Sequence changes in a nanobody against the electron transfer flavoprotein beta subunit

The target is electron transfer flavoprotein subunit beta, in a sequence that may cover only one domain of it, and the binder is a nanobody. Every structure and every binding outcome described here comes from computation; none has been measured. Residues are numbered sequentially along each chain as shown, not by an antibody numbering scheme.

Target sequence: MSEKFIVMTYRKNRGNLVPGEMRQASNPISAERIAGAMAPRFAGVAAYAVQVDEETGDMTEPRLLARHGEIADLLAA

Starting nanobody sequence: QVQLVESGGGLAKPGGSLRLSCVATGTDFRDSLVGWYRQAPGKDRELVAEIISPRDIYYADSVKGRFTISRDDAKNAVYLQMSDLKSEDTAVYYCNIIDILKPVGLSDEPGYWGQGTRVTVSS

Predicted structure:
């Protein structure tokens, strides 16, 4: 398991909230700052700290670092 | 091909000043988070300062009021002005750049690092 810091963007498509492509930062402070900088460009932006299984690529234990606008649950099934 | 070249390190006495520079090639700083990190012997690398824009700057508490980060997008460069240097500032200083518009998946590493420039503060 390794800790990673990600930034997720969200946009509306025909009234539905659609996740964009993932971005990464080297630490939680930088992830929050990237999320803030991107916020005007999207319907929503969130920064998370996550645990990643290096063998499977599975992402677990998301911790919200910052939220801007409309976001979805990162691990919703 | 992105390359970062740091310079300006060296030996300083307590209370002295140094100015670090980082120049990038192969990329454009404009939509990038640019920062300085440092790693002292036997310690983890730590964030010192980073800048997105003139109004969006972060400083670690240990350097606030003593260090100033700035950038010159025309020269593709970022600077760290270090004043009132202390022995605890002794470290290798690294420049880092992350293009905030570039997607980076979990299998990739974010951003680019330089090779570092050494700063030694001793009496």
């Amino acid at each position: 398991m390794s800790e990673k810091f990600i930034v997720m963007t969200y946009r509306k498509n025909r009234g539905n909230l659609v996740p964009g492509e993932m971005r990464q930062a080297s630490n939680p402070i930088s992830a929050e700052r990237i999320a803030g900088a991107m916020a005007p460009r999207f319907a929503g932006v969130a920064a998370y700290a996550v645990q990643v299984d290096e063998e499977t690529g599975d992402m677990t234990e998301p911790r919200l670092l910052a939220r801007h606008g409309e976001i979805a649950d990162l691990l919703a099934a | 091909q992105v390359q970062l070249v740091e310079s300006g390190g060296g030996l300083a006495k307590p209370g002295g000043s140094l100015r670090l520079s980082c120049v990038a090639t192969g990329t454009d700083f404009r939509d990038s988070l640019v920062g300085w990190y440092r790693q002292a012997p036997g310690k983890d690398r730590e964030l010192v300062a980073e800048i997105i824009s003139p109004r969006d700057i972060y400083y670690a508490d240990s350097v606030k009021g003593r260090f100033t980060i700035s950038r010159d997008d025309a020269k593709n460069a970022v600077y760290l002005q270090m004043s009132d240097l202390k022995s605890e500032d002794t470290a290798v200083y690294y420049c880092n750049i992350i293009d905030i518009l570039k997607p980076v998946g979990l299998s990739d590493e974010p951003g680019y690092w330089g090779q570092g420039t050494r700063v030694t503060v001793s009496s």

Each round is compared with the best design so far, called the reference, which at first is the starting nanobody. The first round combines two mutations, L33N in CDR1 and Y58D in CDR2. In the reference, L33 rests against S30 and I34 of the target, while Y58 lies over the target's I29 and R33. With both mutations in place, predicted affinity is far lower, and the reference is kept. The model does not settle on a reliable placement for the variant, so no new contacts can be read from it. A likely reason is that both changes take nonpolar or aromatic surface away from a patch containing I29 and I34, but the round cannot say which of the two matters more.

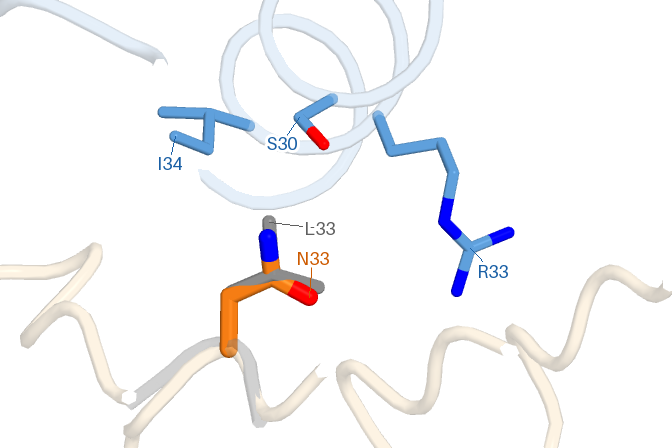
Close-up of L33N, laid onto the earlier design's pose, with the old side chain in gray, the new one in orange and target residues S30, R33 and I34 in blue. These views use one predicted model apiece and draw its polar contacts as dashes; the text goes by what most predictions agree on, which may be fewer bonds.

The second round makes a single mutation in CDR3, G105R. G105 has no side chain to offer, but its backbone hydrogen-bonds to Q24 of the target. The mutation is predicted to destabilize the complex, and the reference stays as it was. R105 no longer makes that backbone hydrogen bond and has only slight contact with Q24, although the neighbouring V104 now reaches the target's R23. Arginine is long and positively charged, and its bulk is probably hard to fit at a position where glycine sat close to the target.

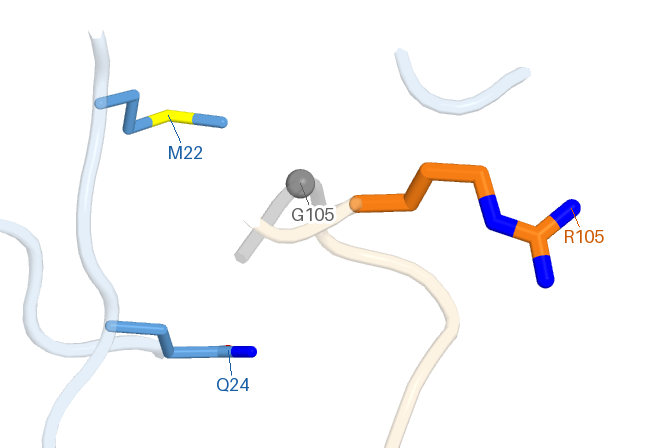
Close-up of G105R, with target residues M22 and Q24.

The third round returns to the same loop with two mutations, P103T and G105A. P103 sits against the target's E21, and G105 again contributes its backbone hydrogen bond to Q24. The modelled interaction gets weaker, so neither mutation is carried forward. The individual contacts look reasonable at first: T103 hydrogen-bonds to the target's E21 and R23, A105 keeps the backbone bond to Q24, and K102 gains a backbone bond to R23. The losses are next door. V104 gives up its backbone pairing with the target's M22 and its packing on Q24, and L106 no longer touches V52. The new polar contacts may not make up for this, though the pair does not show which mutation disturbs the loop.

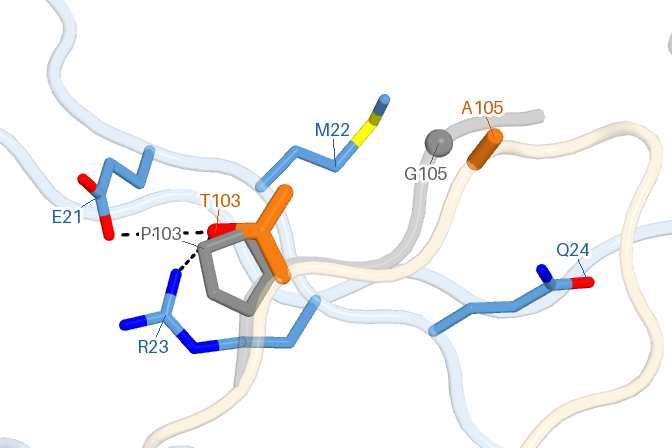
Close-up of P103T and G105A, with target residues E21, M22, R23 and Q24.

In the fourth round, P103R and L106D are introduced together. P103 still contacts the target's E21, while L106 is buried among K4, M22, V52 and M59 of the target. Predicted affinity drops by a large margin, and the reference is unchanged. The variant has no dependable modelled pose. Putting a charged aspartate where leucine met M22, V52 and M59 is a plausible cause, since those neighbours are nonpolar, but P103R changes at the same time and its share is unknown.

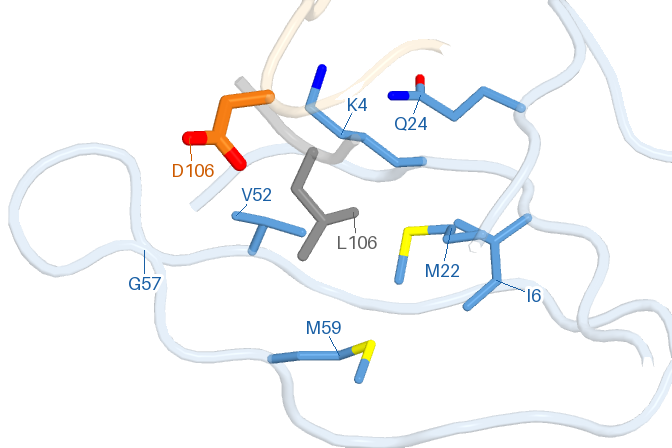
Close-up of L106D, laid onto the earlier design's pose, with target residues K4, I6, M22, Q24, V52, G57 and M59.

The fifth round changes position 106 alone, with L106R. The leucine it replaces has the same nonpolar surroundings as before, along with the target's K4. This mutation is predicted to destabilize the complex, and L106 remains in the reference. The modelled position of R106 is too uncertain to list contacts. Here the effect belongs to one residue: a positive charge is likely a poor match for a mostly nonpolar pocket that also has a lysine at its edge.

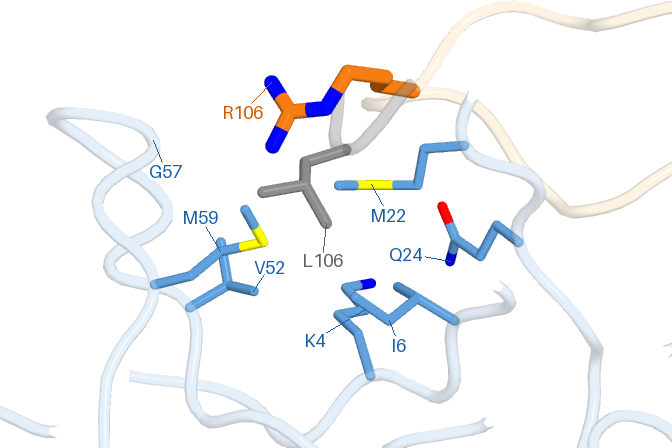
Close-up of L106R, with target residues K4, I6, M22, Q24, V52, G57 and M59.

The sixth round moves back to CDR1 with the single mutation L33K. L33 packs on the target's S30 and I34. The modelled interaction becomes much weaker, and L33 is retained. Again the model offers no trustworthy placement for the new side chain. Lysine carries a charge that I34 cannot satisfy, and the target's R33, also positive, is close by, which makes this exchange unfavourable on simple chemical grounds.

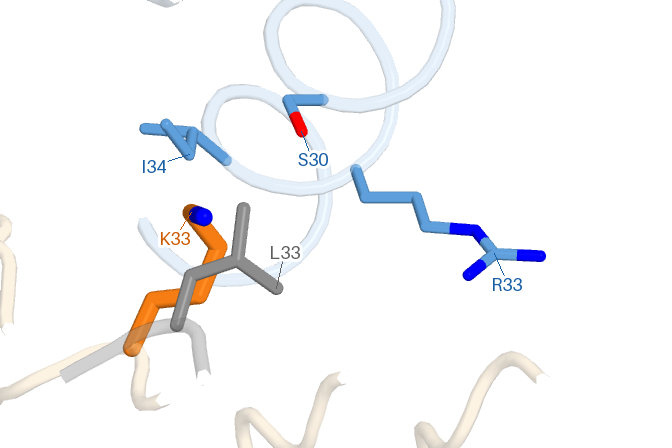
Close-up of L33K, with target residues S30, R33 and I34.

The seventh round tests P110N, near the end of CDR3. P110 lies against the target's Q24, A25 and S26. Predicted affinity is lower, and the reference keeps its proline. N110 does form a hydrogen bond, from its side chain to the backbone of Q24, and it still packs on Q24, but its contacts with A25 and S26 are gone. Elsewhere E50 gains a backbone bond to the target's R33 and V104 gains contact with R23, while L106 loses K4. The smaller area covered by the polar asparagine is one possible explanation; the added hydrogen bonds evidently do not compensate in the model.

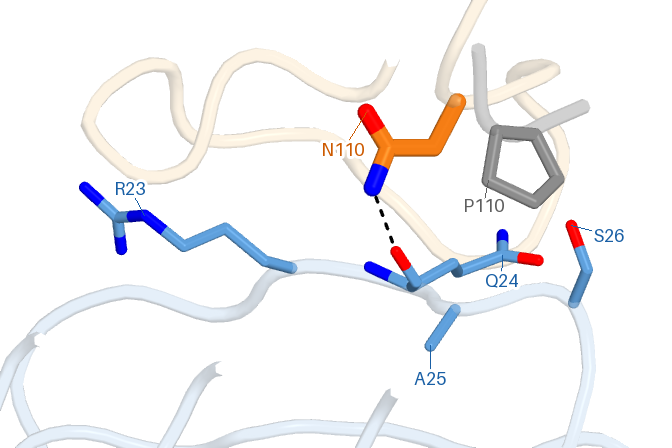
Close-up of P110N, with target residues R23, Q24, A25 and S26.

The eighth round is another single mutation at position 105, G105T. As before, the glycine it replaces touches the target through a backbone hydrogen bond to Q24. This time the mutation is predicted to stabilize the complex, and T105 is carried forward into a new reference. T105 keeps the backbone bond to Q24. Around it, I98 now packs on the target's I34, I100 reaches M38 and K102 makes a backbone bond to R23, while L101 loses its own backbone bond to R23 and L106 loses its packing on K4. Threonine is much smaller than arginine and uncharged, so it can probably be accommodated here without giving up the backbone contact.

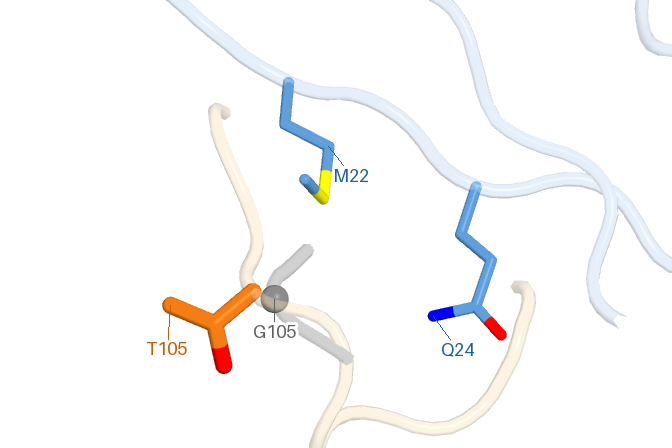
Close-up of G105T, with target residues M22 and Q24.

The ninth round, built on the T105 design, pairs D99M with L101N. D99 has only slight contact with the target's R23, and L101 packs on R41. Predicted affinity is essentially unchanged, so the reference is not replaced. M99 still brushes R23, and N101 leaves R41 for a marginal contact with R23. Both residues seem to sit at the edge of the interface, which would fit the flat result, although two opposing effects could also cancel.

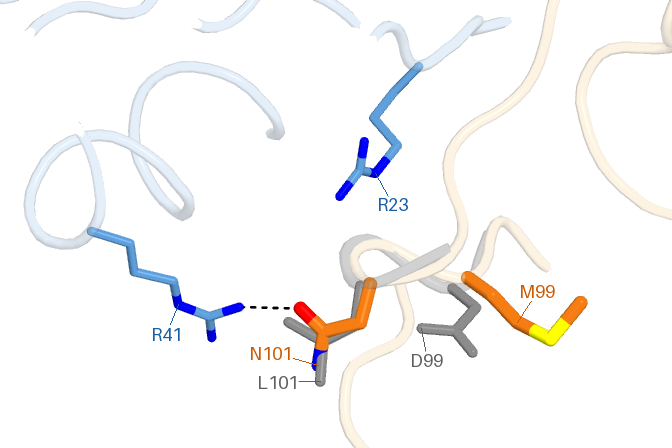
Close-up of D99M and L101N, with target residues R23 and R41.

The tenth round consists of E109P alone. E109, in CDR3, has no steady contact with the target. The modelled interaction is about as strong as before, and the reference stands. P109 makes no steady contact either. A residue that does not meet the target has little direct means of changing the interface, and removing its negative charge appears to cost nothing in the model.

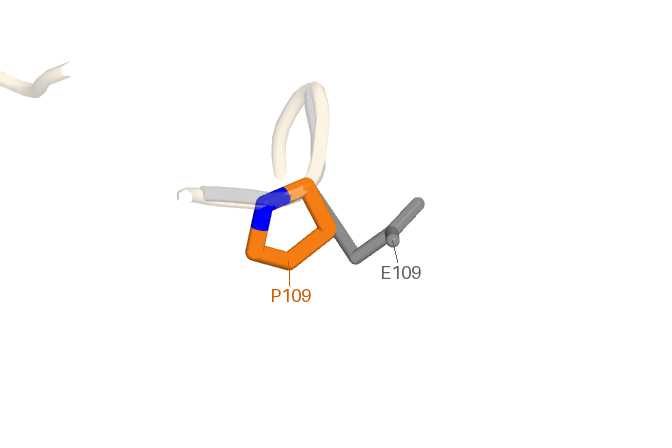
Close-up of E109P, where no target residue is close enough to be drawn.

The eleventh round makes a subtle change in CDR3, I100L. I100 has a backbone hydrogen bond to the target's R23 and packs on I34 and M38. Predicted affinity is higher, and L100 becomes part of the reference. The new leucine keeps the backbone bond and the packing on I34 but loses the contact with M38. Isoleucine and leucine have the same size and polarity, so the benefit must depend on shape or on adjustments in the loop; the listed contacts do not explain it.

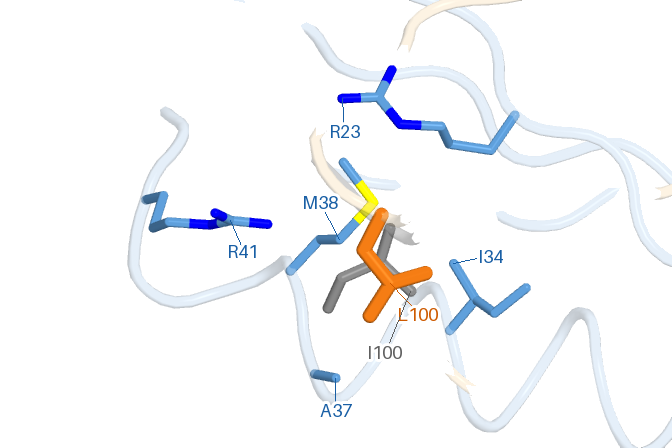
Close-up of I100L, with target residues R23, I34, A37, M38 and R41.

The twelfth round combines Y58K in CDR2 with E109P in CDR3. Y58 packs on the target's I29 and R33, while E109 now grazes Q24. The pair is predicted to destabilize the complex strongly, and neither mutation is kept. K58 still packs on R33 but loses I29, P109 grazes Q24 just as the glutamate did, L47 in the framework also loses I29, and W113 loses S26. Because E109P alone made no difference in the preceding reference, Y58K is the likelier source of the damage: it swaps an aromatic ring for a positive charge next to an arginine.

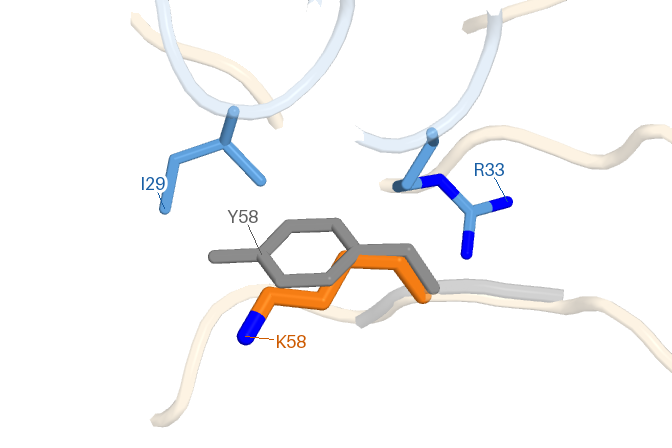
Close-up of Y58K, with target residues I29 and R33.

The thirteenth round joins L101E and L106F. L101 has only light contact with the target's R23 and R41, whereas L106 packs on M22, V52 and M59 and makes a backbone hydrogen bond to K4. The modelled interaction gets far weaker, and the reference is kept. Yet the model shows several gains: E101 forms a salt bridge with R41, F106 packs on K4, I6, M22, V52 and M59, S107 makes a backbone bond to Q24, and D108 forms a salt bridge with K4. Against these, the backbone bonds from position 106 to K4 and from T105 and D108 to Q24 disappear, as does the packing of W113 on S26. The larger phenylalanine may push the loop out of its earlier arrangement, but L101E cannot be excluded as a cause.

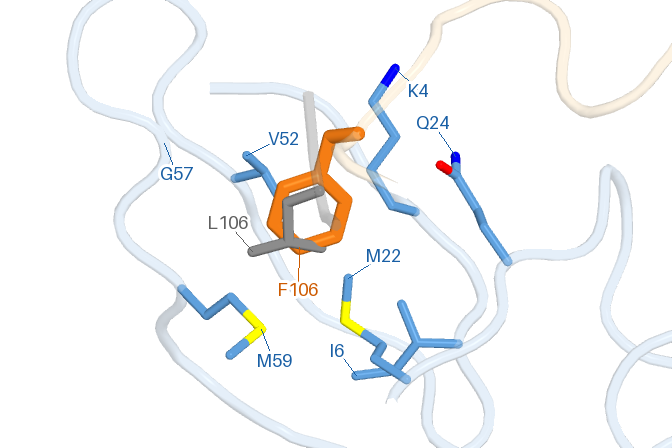
Close-up of L106F, with target residues K4, I6, M22, Q24, V52, G57 and M59.

The fourteenth round pairs L100Y with K102N. L100 has its backbone bond to the target's R23 and packs on I34; K102 lies lightly against M22 and R23. Predicted affinity is lower, so both original residues stay. Y100 keeps the backbone bond and spreads over R23, I34, A37 and M38, and N102 adds a backbone bond to R23. L101 and S107 gain backbone bonds to R23 and Q24, and D108 gains a salt bridge with K4. In exchange, V104 loses its packing on Q24, T105 its backbone bond to Q24, and L106 its backbone bond to K4. The bulk of tyrosine may be what shifts the loop, though the two mutations are not separated.

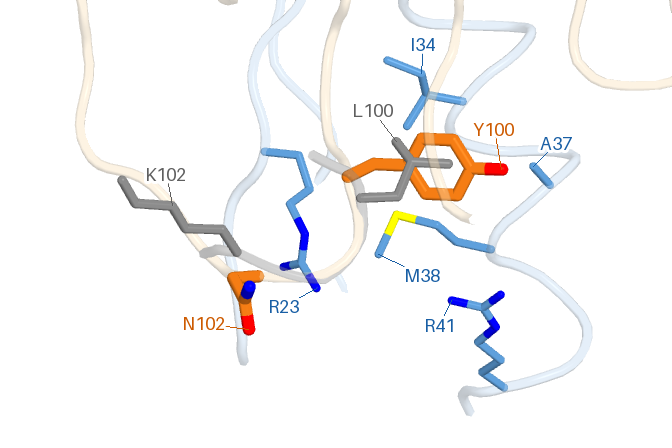
Close-up of L100Y and K102N, with target residues R23, I34, A37, M38 and R41.

The fifteenth round introduces two tryptophans, I57W in CDR2 and L106W in CDR3. I57 has only a glancing contact with the target's R33, while L106 has the nonpolar packing and backbone bond already described. Predicted affinity falls sharply, and the reference does not change. Neither tryptophan can be placed with confidence. Tryptophan is much larger than leucine and may simply be too big for the pocket at position 106, but I57W could contribute as well.

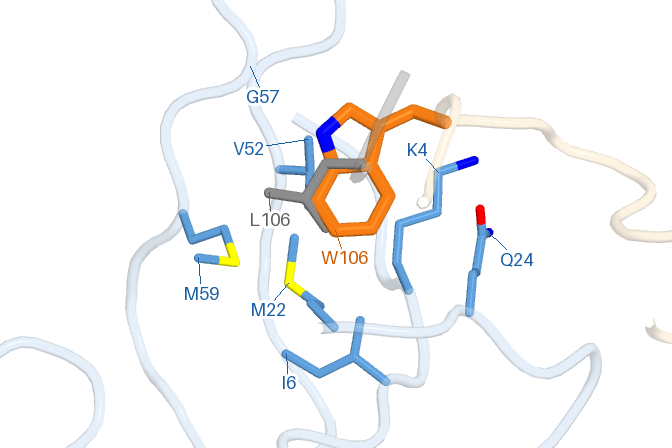
Close-up of L106W, with target residues K4, I6, M22, Q24, V52, G57 and M59.

The sixteenth round brings L100Y back, now beside I57V. I57 grazes R33 of the target, and L100 makes its backbone bond to R23 and packs on I34. The pair is predicted to destabilize the complex by a wide margin, and L100 and I57 both remain. V57 touches R33 as lightly as isoleucine did. Y100 holds the backbone bond and packs on I34, A37 and M38, while W113 loses S26. The contacts give little reason for so large a drop; the size and polar hydroxyl of tyrosine may suit this spot poorly, but I57V is present too.

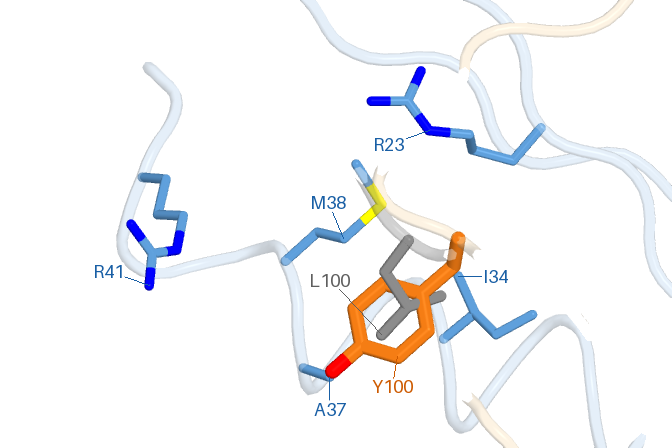
Close-up of L100Y, with target residues R23, I34, A37, M38 and R41.

The seventeenth round combines L33V in CDR1 with L106I in CDR3. L33 packs on the target's I34, and L106 packs on M22, V52 and M59 with a backbone bond to K4. The modelled interaction gets stronger, and both mutations are carried forward. V33 keeps its contact with I34. I106 makes backbone bonds to both K4 and Q24 and packs on K4, M22, V52, G57 and M59. Both replacements stay nonpolar and no larger than leucine, which suits these surroundings; the wider contacts at I106 hint at its importance, but the round does not divide the credit.

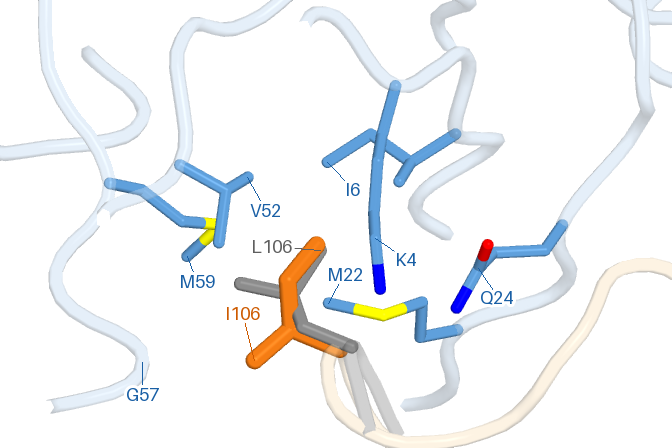
Close-up of L106I, with target residues K4, I6, M22, Q24, V52, G57 and M59.

That last design is the best overall. It differs from the starting nanobody by L33V, I100L, G105T and L106I, and its predicted affinity is far higher than that of the start.

Final nanobody sequence: QVQLVESGGGLAKPGGSLRLSCVATGTDFRDSVVGWYRQAPGKDRELVAEIISPRDIYYADSVKGRFTISRDDAKNAVYLQMSDLKSEDTAVYYCNIIDLLKPVTISDEPGYWGQGTRVTVSS

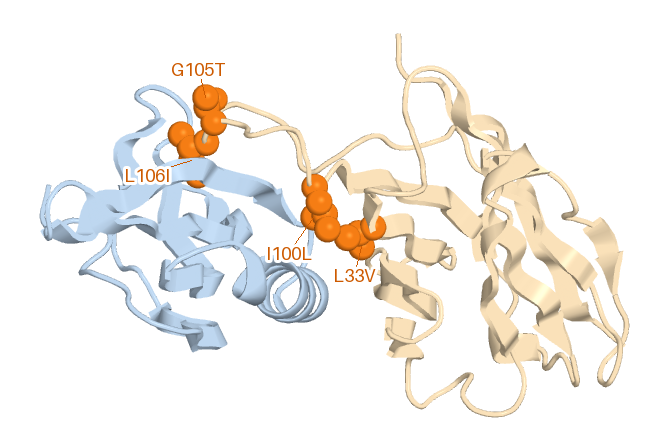
The whole final complex, with the target in pale blue, the binder in pale orange and the side chains that differ from the start as orange spheres.

Taken together, the predictions favor a binder that meets this target in two ways. CDR3 carries much of the interface. Position 106 needs a compact nonpolar side chain, leucine or isoleucine, to fill the pocket around M22, V52 and M59 of the target; arginine is unfavourable there on its own, and aspartate, phenylalanine and tryptophan appear only in pairs that do poorly. Position 105 favors threonine over glycine and does not favor arginine, while its backbone bonds to Q24. Position 100 favors leucine over isoleucine, and tyrosine does poorly in both pairs that contain it, despite touching more of the target. Proline is preferred to asparagine at position 110, against Q24, A25 and S26.

The second region is the target helix containing I29, R33 and I34. Position 33 wants a small or medium nonpolar residue facing I34, not lysine, and position 58 appears to want its tyrosine. E50 and D56 form salt bridges with R33 in the final model, so acidic residues look well matched there, although neither was varied. Positions 99, 101 and 109 are more forgiving of some changes, and offer less to gain from those tried. The main things to avoid are charge in the nonpolar pockets, oversized side chains in the CDR3 loop, and trading the loop's backbone bonds for a new side-chain contact: in these models, an added hydrogen bond or salt bridge often accompanies a weaker predicted interaction.